ACT domain-containing protein: antibody Fv design log

The target is an ACT domain-containing protein from an Actinomycetes bacterium; the sequence used may be one domain of it.

Target: MTIDPTASTTASVVEVYADDEVGRFARIAMILSGEGVDVTAARATTIGDRIVDVFYVQINGEKIEASEDVAELRHAIIDGLEDS

Starting antibody Fv, HC and LC, each numbered sequentially: VH: EVQLQESGPSLVKPSQTLSLTCSVTGDSVTNQFWSWIRKFPGNKLEYMGYILNDGIIYYHPSLKSRISITRDTSKNQYYLQLNSVTTEDTATYYCARFGMDYWGQGTSVTVSS VL: DIVLTQSPATLSVTPGDSVSLSCRASQSVSKNLHWYQQKSHESPRLLIKYASTLQSGIPSRFSGSGSGTDFTLSINSVETEDFGMYFCQQFNSFPYTFGGGTKLEIK

Predicted starting complex, target first:
Amino acid sequence: MTIDPTASTTASVVEVYADDEVGRFARIAMILSGEGVDVTAARATTIGDRIVDVFYVQINGEKIEASEDVAELRHAIIDGLEDS
Amino acid sequence: EVQLQESGPSLVKPSQTLSLTCSVTGDSVTNQFWSWIRKFPGNKLEYMGYILNDGIIYYHPSLKSRISITRDTSKNQYYLQLNSVTTEDTATYYCARFGMDYWGQGTSVTVSS
Amino acid sequence: DIVLTQSPATLSVTPGDSVSLSCRASQSVSKNLHWYQQKSHESPRLLIKYASTLQSGIPSRFSGSGSGTDFTLSINSVETEDFGMYFCQQFNSFPYTFGGGTKLEIK
């Protein structure tokens, strides 16, 4: 999973590589929405034999660039996806 | 402030199509996933589906043959269409932002002859 | 489908009491569980997200705990405005499902 504040001029790009579940896309979207993160665009695409979930995200109309804020978002997504 | 408001008929006859509108203010319908939920008599809630755009839509499997969720970005609205309704579709219908943090007031729909 | 069983169905308390409401999932939902309050003639209100995270604007007397299959909503010192229905909802797996609710009522 990557968060790239440089991949878009207006949004940060969250990429999650998954081998499996269609529901993972919706779970990530739920986590982002519940954390107050705007999802300006999203897609799921296949690269090779992997599914890549791509989200274009902003907070208050701005992309997420500070390394601390990027790390916090990444942690929230990982925690929200954690199996119990 | 994000606000959602449902609108549509309060009475629909069996076999007809139920059509509801959710009007969104304070946010763009293009910035999020948007949901429809309904509450049956007896306090049973059902998550009906969501839309982000024309290619990213989810429908509850039991509704998949007769439900449609669409949007109109120029009006900042999204819609529910439920075909071939029966009395079992009598419920209060809610629109909500996908994170479930903002809900409409709900609209009561009765399906009756 | 993942079944969420809420207990008790009805809980009668006096303002000032502290209470716990249970939600049990038929299979693990990890932390992908929300709690909602719904008062008469109102829409649901998100209280707790991701099992334990308090939603912005919700009083700190509300808290949530649990992971996997067993979840608890706690209300420390119930206030008169807290009476109503409480629902849990999982978003771990499609179809998303809700519990049957717990009615919190005045004794």
């Amino acid at each position: 999973m990557t968060i790239d504040p440089t991949a878009s001029t207006t949004a940060s790009v969250v990429e999650v590589y998954a081998d499996d579940e269609v529901g993972r896309f919706a779970r990530i979207a739920m986590i982002l929405s519940g954390e107050g993160v705007d999802v300006t665009a999203a897609r799921a695409t296949t690269i090779g034999d992997r599914i890549v979930d791509v989200f274009y995200v902003q907070i208050n109309g701005e992309k997420i660039e500070a390394s601390e804020d990027v790390a916090e978002l990444r942690h929230a997504i990982i925690d929200g996806l954690e199996d119990s | 402030e994000v606000q959602l408001q449902e609108s549509g008929p309060s009475l629909v006859k069996p076999s007809q199509t139920l059509s509801l509108t959710c009007s969104v203010t304070g946010d763009s319908v293009t910035n999020q996933f948007w949901s429809w939920i309904r509450k049956f008599p007896g306090n049973k809630l059902e998550y009906m589906g969501y839309i982000l755009n024309d290619g990213i839509i989810y429908y509850h499997p039991s509704l998949k043959s007769r439900i449609s969720i669409t949007r109109d970005t120029s009006k900042n609205q999204y819609y529910l269409q439920l075909n071939s309704v029966t009395t079992e579709d009598t419920a209060t219908y809610y629109c909500a932002r996908f994170g479930m943090d903002y809900w409409g007031q709900g609209t009561s729909v009765t399906v009756s002859s | 489908d993942i079944v969420l069983t809420q207990s008790p169905a009805t809980l009668s308390v006096t303002p000032g009491d502290s209470v716990s409401l249970s939600c049990r999932a038929s299979q693990s939902v990890s932390k992908n569980l929300h709690w909602y309050q719904q008062k008469s003639h109102e829409s649901p209100r998100l209280l707790i997200k991701y099992a334990s995270t308090l939603q912005s604007g919700i009083p700190s007397r509300f808290s949530g705990s649990g992971s996997g299959t067993d979840f608890t909503l706690s209300i420390n010192s119930v206030e008169t405005e807290d009476f109503g229905m409480y629902f849990c909802q999982q978003f771990n797996s499609f179809p998303y499902t809700f519990g049957g609710g717990t009615k919190l009522e005045i004794k």

All structures and outcomes here are computed, not measured: each change was judged by comparing interface scores from a structure prediction model.

Step 1. The change was Q to N at position 32 of the HC, in CDR-H1. Q32 packed against target S33, and its side chain hydrogen-bonded to S33 and to the backbone of V37. Against the target, the N32 variant was predicted to perform far worse than the baseline, which stayed as it was. The model could not place N32 with confidence. The shorter side chain probably could not keep Q32's hydrogen bonds.

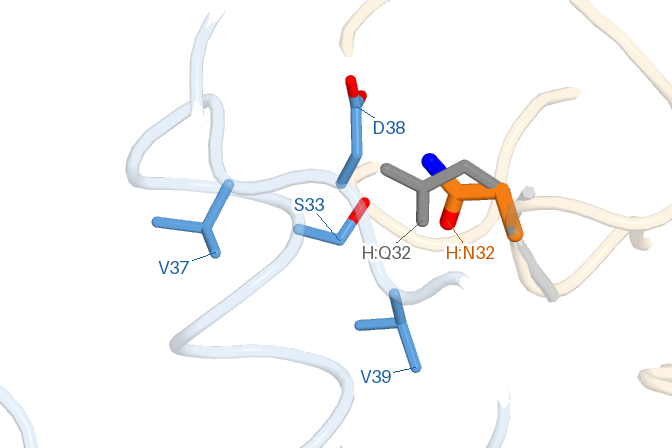
HC Q32N laid onto the earlier design's pose, with the old side chain in gray, the new one in orange and target residues S33, V37, D38 and V39 in blue. The close-ups each come from a single predicted structure, whose polar contacts are dashed; the text counts only contacts that most of the models share.

Step 2. The change was K to R at position 49 of the LC, a framework residue whose side chain hydrogen-bonded to the backbone of target G34. According to the structural model, it decreased binding to the target, so K49 stayed. R49 had no reliable placement. Both residues are positively charged, so loss of charge cannot be the reason, and the contacts offer no other.

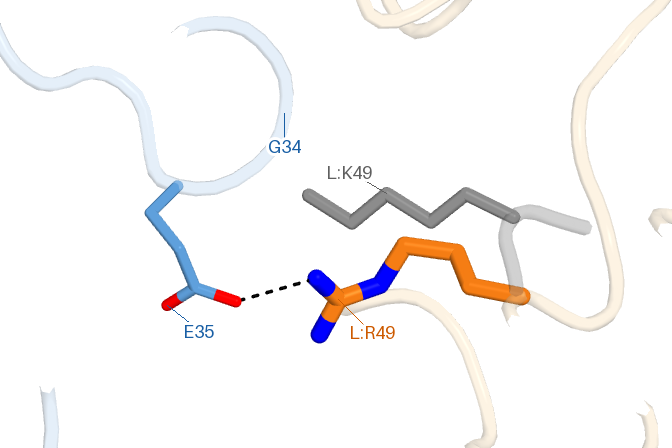
LC K49R, with target residues G34 and E35.

Step 3. Four changes came together: T to F at 30, N to D at 31 and F to D at 33, all in CDR-H1 of the HC, and K to F at 49 of the LC. T30 was only marginally near target V39 and T40, N31 shared a backbone-to-backbone hydrogen bond with V39, F33 packed on F25, A29 and V39, and K49 bonded to the backbone of G34. With these changes, the binder was predicted to grip the target far worse, and the baseline was kept. None of the new residues was placed confidently. A charged D33 in a nonpolar pocket was probably part of the trouble, though the four effects cannot be separated.

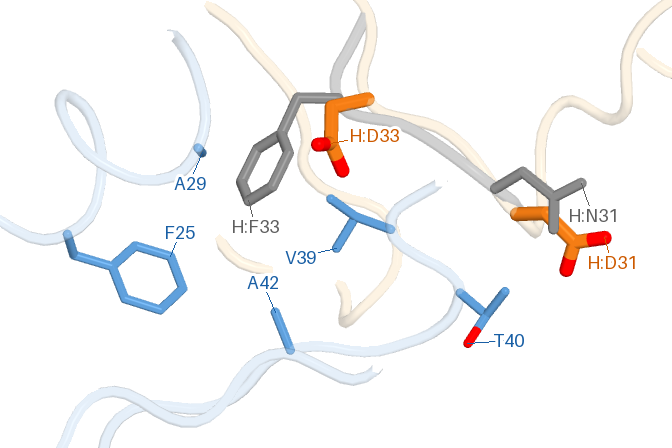
HC F33D and N31D laid onto the earlier design's pose, with target residues F25, A29, V39, T40 and A42.

Step 4. The changes were F to P at HC 98 in CDR-H3, and K to A at 31, Y to A at 50 and Y to R at 96 in the LC CDRs. F98 packed on target A26, A29 and M30; K31 had slight contact with E82; Y50 packed on I31 and bonded to its backbone; Y96 packed on M30. Consider the four together, which the model predicted to worsen binding greatly; none was carried forward. The new side chains had no dependable positions. Losing three aromatic side chains from a largely nonpolar surface likely hurt.

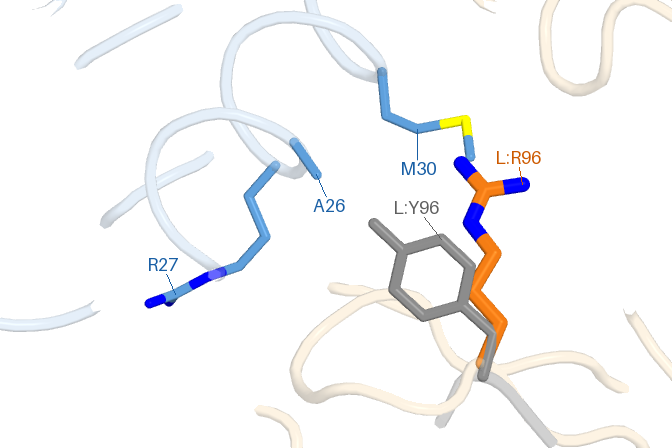
LC Y96R laid onto the earlier design's pose, with target residues A26, R27 and M30.

Step 5. The changes were L to A at 52 (CDR-H2) and R to I at 97 (CDR-H3) in the HC, and S to N at 93 (CDR-L3) in the LC. L52 just reached target A42, R97 just reached S33, and S93 had no steady contact. Against the target, this variant was predicted to perform far worse than the baseline, which did not change. The model was unsure of the new interface, and such slight starting contacts do not explain so large a drop.

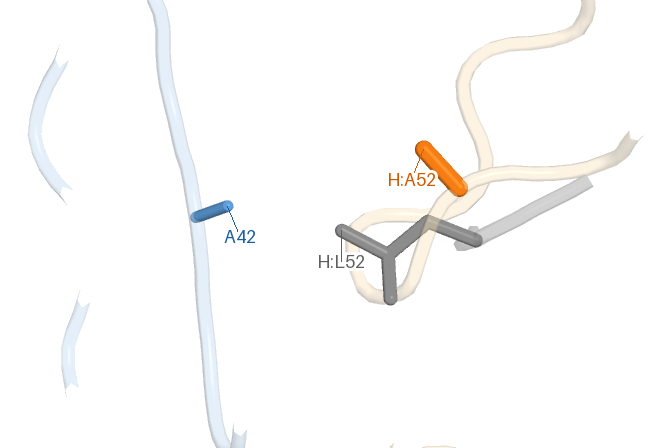
HC L52A laid onto the earlier design's pose, with target residue A42.

Step 6. The change was N to Y at HC position 31, in CDR-H1, where N31 shared a backbone-to-backbone hydrogen bond with target V39. According to the structural model, Y31 decreased binding, and N31 was retained. Y31 was not placed with confidence. The original bond did not involve the side chain, so the contacts leave the drop unexplained.

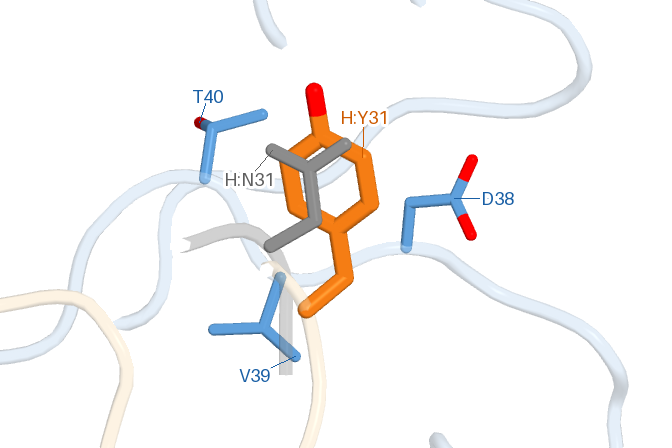
HC N31Y, with target residues D38, V39 and T40.

Step 7. Three LC changes were made: N to D at 32 (CDR-L1), K to N at 49 (framework) and N to D at 92 (CDR-L3). N32 lay at the edge of contact with target R27 and G80, K49 bonded to the backbone of G34, and N92 used its own backbone to bond to R27. With these changes, the binder was predicted to grip the target far worse, and the baseline stood. No new contact could be trusted. Together the changes made the LC more negative opposite a surface with several acidic residues, which probably counted against it.

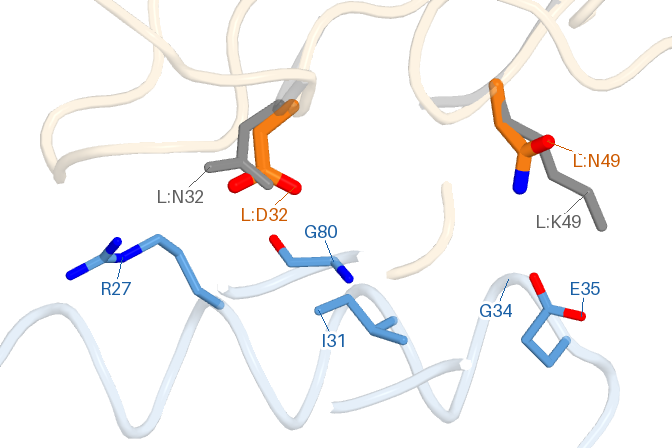
LC K49N and N32D laid onto the earlier design's pose, with target residues R27, I31, G34, E35 and G80.

Step 8. The changes were Y to T at 50 and L to W at 52 in CDR-H2 of the HC, and Y to W at 50 in CDR-L2 of the LC. HC Y50 and L52 only grazed target A26 and A42, while LC Y50 packed on I31 and bonded to its backbone. Consider this set, which was predicted to worsen binding greatly; the baseline was left alone. The model settled on no clear arrangement for the new residues. W lacks Y's hydroxyl, which may have cost the LC bond, but the set cannot be untangled.

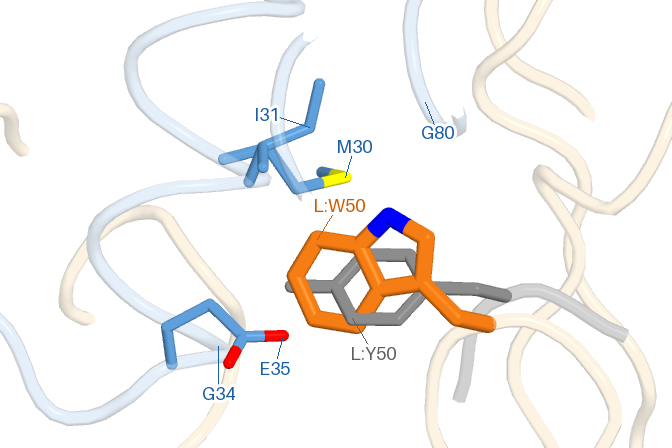
LC Y50W, with target residues M30, I31, G34, E35 and G80.

Step 9. The changes were F to S at 33 (CDR-H1) and I to L at 56 (CDR-H2) in the HC, and S to R at 93 and F to Y at 94 in CDR-L3. F33 packed on target F25, A29 and V39, I56 on F25 and A42, and F94 on A26; S93 had no steady contact. Against the target, this variant was predicted to perform far worse than the baseline, which remained in place. Its contacts could not be resolved confidently. Small, polar S33 was probably a poor partner for that nonpolar group.

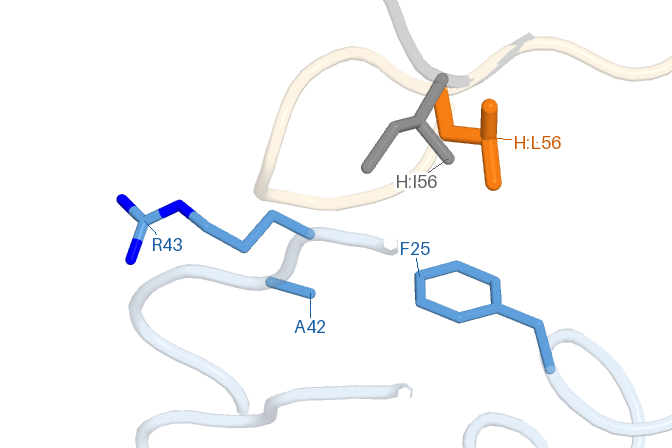
HC I56L laid onto the earlier design's pose, with target residues F25, A42 and R43.

Step 10. The change was L to F at HC position 52, in CDR-H2, where L52 had only slight contact with target A42. According to the structural model, it increased binding to the target, and F52 joined the baseline. F52 packed on V39, A41 and A42, and LC F91 also came to pack on R27. The larger aromatic side chain probably covered more of this nonpolar patch.

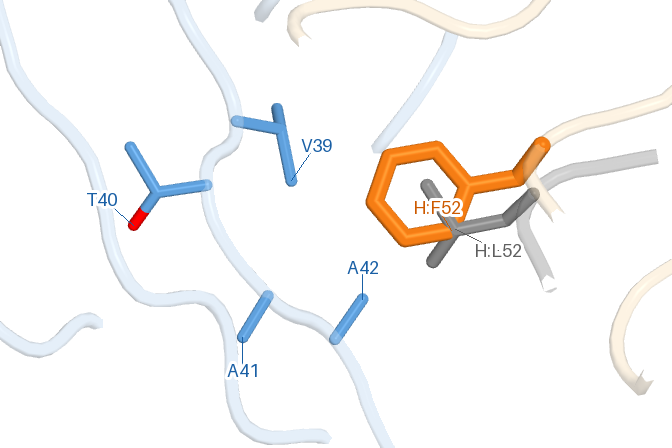
HC L52F, with target residues V39, T40, A41 and A42.

Step 11. The changes were Q to N at 32 and F to M at 98 in the HC, and S to R at 30 and Y to R at 50 in the LC. Q32 bonded to target S33 and the backbone of V37, F98 packed on A26, A29 and M30, S30 bonded to the backbone of E82, and LC Y50 packed on I31 and bonded to its backbone and to E35. With these changes, the binder was predicted to grip the target better, and all four were carried forward. N32 now bonded to D38 and V39, M98 kept A29 and M30, R30 formed salt bridges with E21 and D83, and R50 formed one with E35. HC G99 lost its backbone bond to S33. The new positive charges probably suited the acidic residues, but no single change can take the credit.

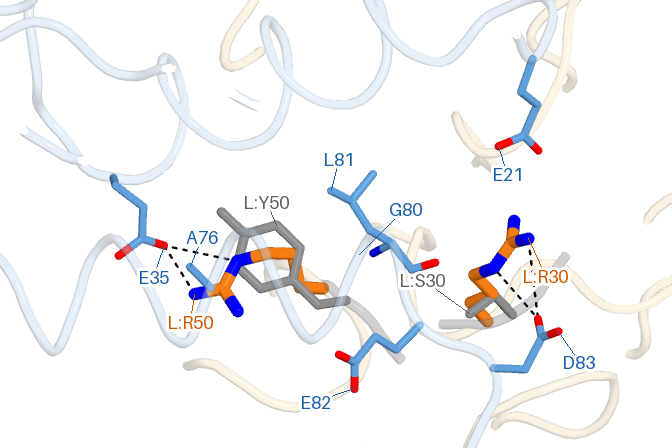
LC S30R and Y50R, with target residues E21, E35, A76, G80, L81, E82 and D83.

Step 12. The changes were F to M at 52 and M to S at 98 in the HC, and R to S at 50 and F to N at 91 in the LC. F52 packed on target V39, A41 and A42, M98 on A29 and M30, and F91 on R27, M30 and I31; R50 packed on I31 and A76 and formed a salt bridge with E35. Consider these four, which were predicted to worsen binding greatly; the baseline was not altered. The model had no firm placement for them. Polar S98 and N91 probably gave up useful nonpolar packing.

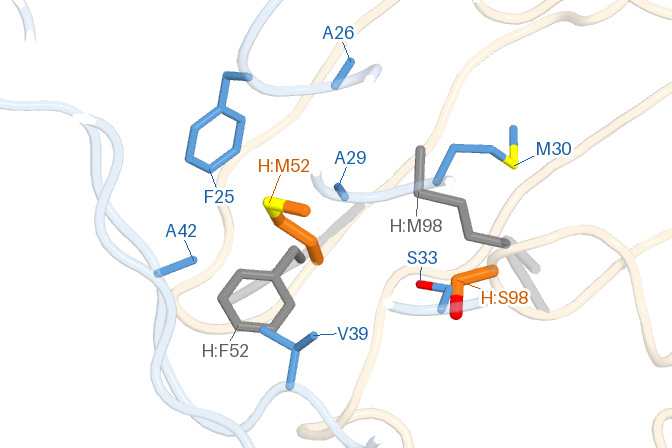
HC F52M and M98S laid onto the earlier design's pose, with target residues F25, A26, A29, M30, S33, V39 and A42.

Step 13. The changes were N to R at HC 31, and K to R at 49 and Y to F at 96 in the LC. N31 packed on target T40, K49 packed on G34 and bonded to its backbone, and Y96 packed on M30 and bonded to the backbone of A26. Against the target, this variant was predicted to perform better than the baseline, and all three changes were kept. R31 formed a salt bridge with D38; R49 kept its bond to G34 and added a salt bridge with E35; F96 packed on A26 and M30 without the former hydrogen bond. Opposite charges probably helped, although the three effects were not separated. R49 had been unfavorable alone in step 2, so its surroundings seem to matter.

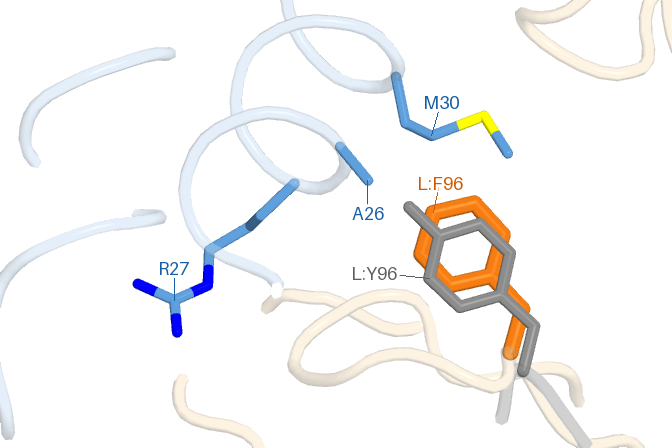
LC Y96F, with target residues A26, R27 and M30.

Step 14. The changes were Y to Q at HC 50, and K to R at 31 and R to W at 50 in the LC. HC Y50 packed on target A26, K31 formed a salt bridge with D79, and LC R50 formed salt bridges with E35 and D79 while packing on I31 and A76. According to the structural model, this set greatly decreased binding, and the baseline was unchanged. Q50 hardly met A26, R31 kept its salt bridge, and W50 kept its packing but lost both salt bridges. That loss of charge was a likely contributor.

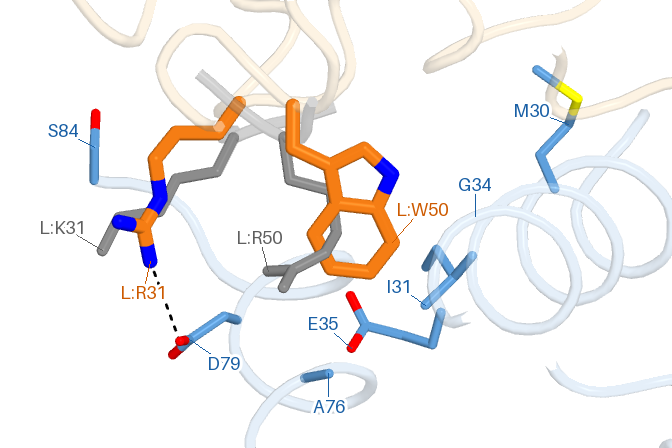
LC R50W and K31R, with target residues M30, I31, G34, E35, A76, D79 and S84.

Step 15. The changes were F to L at 52 and G to A at 99 in the HC, and R to S at 30 and R to Y at 50 in the LC. F52 packed on target V39, A41 and A42, G99 had marginal contacts near S33, R30 formed a salt bridge with D83, and R50 formed them with E35 and D79. With these changes, the binder was predicted to grip the target far worse, and none was adopted. L52 kept F52's contacts and A99 packed on S33, but S30 and Y50 lost the salt bridges, which probably mattered.

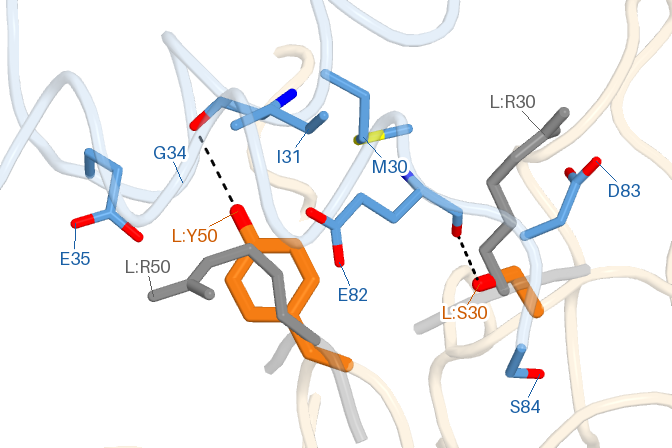
LC R30S and R50Y, with target residues M30, I31, G34, E35, E82, D83 and S84.

Step 16. The changes were F to M at 52 and I to Y at 56 in the HC, and R to K at 30 and K to Y at 31 in the LC. F52 packed on target V39, A41 and A42, I56 on F25 and A42, R30 formed a salt bridge with D83, and K31 formed one with D79. Consider this set, which was predicted to worsen binding; the baseline held. M52 kept its contacts, Y56 added R43 and the backbone of A44, and K30 kept its salt bridge. Uncharged Y31 lost the one with D79, a plausible cost among four changes.

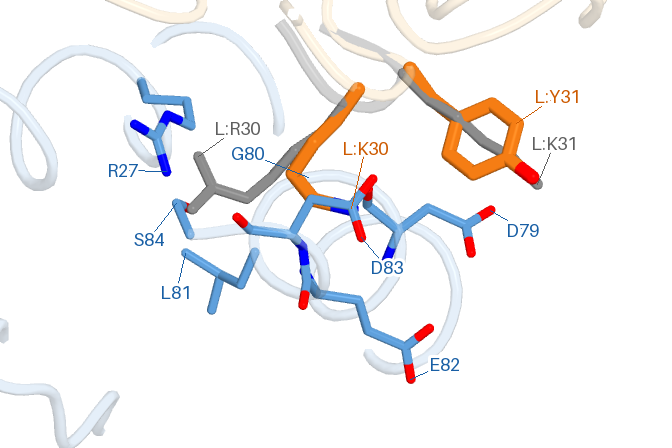
LC R30K and K31Y, with target residues R27, D79, G80, L81, E82, D83 and S84.

Step 17. The change was F to Y at LC position 91, in CDR-L3, where F91 packed on target R27, M30 and I31. Against the target, the Y91 variant was predicted to perform on par with the baseline, and F91 was kept. Y91 still packed on M30 and I31 but not on R27. The similar aromatic ring probably explains the small effect.

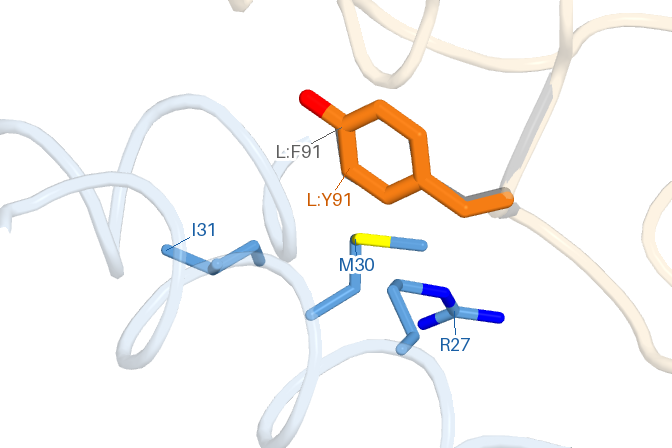
LC F91Y, with target residues R27, M30 and I31.

Step 18. The changes were Y to R at 50 and Y to R at 58 in CDR-H2, and R to Y at 50 and F to W at 91 in the LC. HC Y50 packed on target A26, Y58 had no steady contact, LC R50 formed salt bridges with E35 and D79, and F91 packed on R27, M30 and I31. According to the structural model, these changes greatly decreased binding, and the baseline was retained. The new residues could not be placed confidently. Giving up R50's charge may again have contributed.

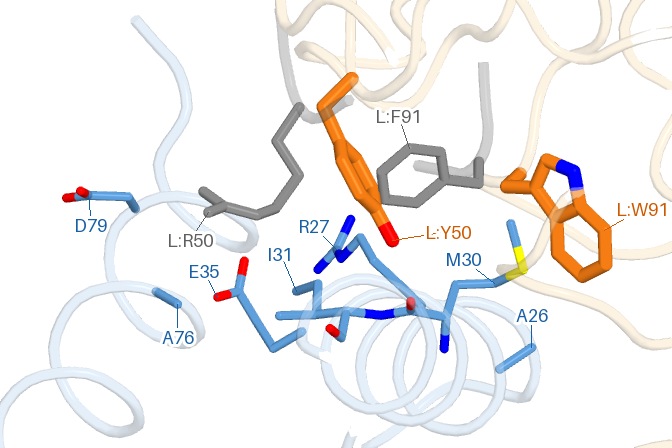
LC R50Y and F91W, with target residues A26, R27, M30, I31, E35, A76 and D79.

The best design was the one from step 13, predicted to be far better than the start. It carries N31R, Q32N, L52F and F98M in the HC, and S30R, K49R, Y50R and Y96F in the LC.

Final design: VH: EVQLQESGPSLVKPSQTLSLTCSVTGDSVTRNFWSWIRKFPGNKLEYMGYIFNDGIIYYHPSLKSRISITRDTSKNQYYLQLNSVTTEDTATYYCARMGMDYWGQGTSVTVSS VL: DIVLTQSPATLSVTPGDSVSLSCRASQSVRKNLHWYQQKSHESPRLLIRRASTLQSGIPSRFSGSGSGTDFTLSINSVETEDFGMYFCQQFNSFPFTFGGGTKLEIK

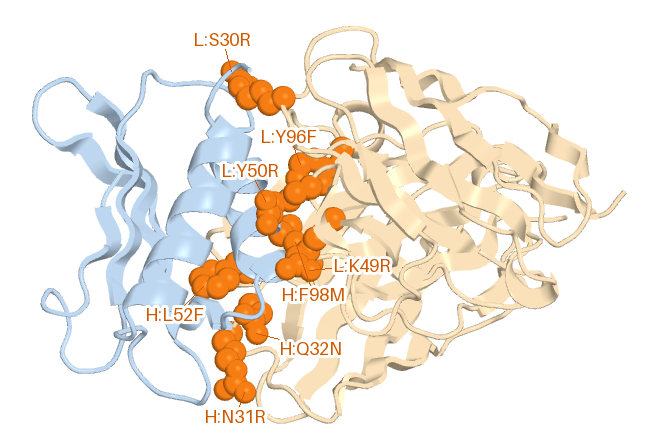
The whole final complex, with the target in pale blue, the binder in pale orange and the side chains that differ from the start as orange spheres.

What this target wants from a binder

The predictions favor nonpolar side chains at the center and positive ones around them. In the HC, F33, F52 and I56 cover target F25, A29, V39, A41 and A42, while M98 and M100 meet M30. F52 has the clearest support, since L to F was tested alone. In the LC, F91 and F96 pack around M30, and Y is predicted to serve about as well as F at 91.

Acidic target residues call for positive charge: HC R31 faces D38, and LC R30, K31, R49 and R50 face D83, D79 and E35. Every set that removed R50 was predicted to be far worse, though other changes always came with it. HC N32 and LC R49 were each unfavorable alone in the starting design yet part of improved sets later, so such positions are best retested as their neighbors change.

The predictions advise against polar or acidic residues at HC 33, small polar ones at HC 98 and LC 91, and loss of positive charge at LC 50. Most of these warnings come from combined changes and remain tentative.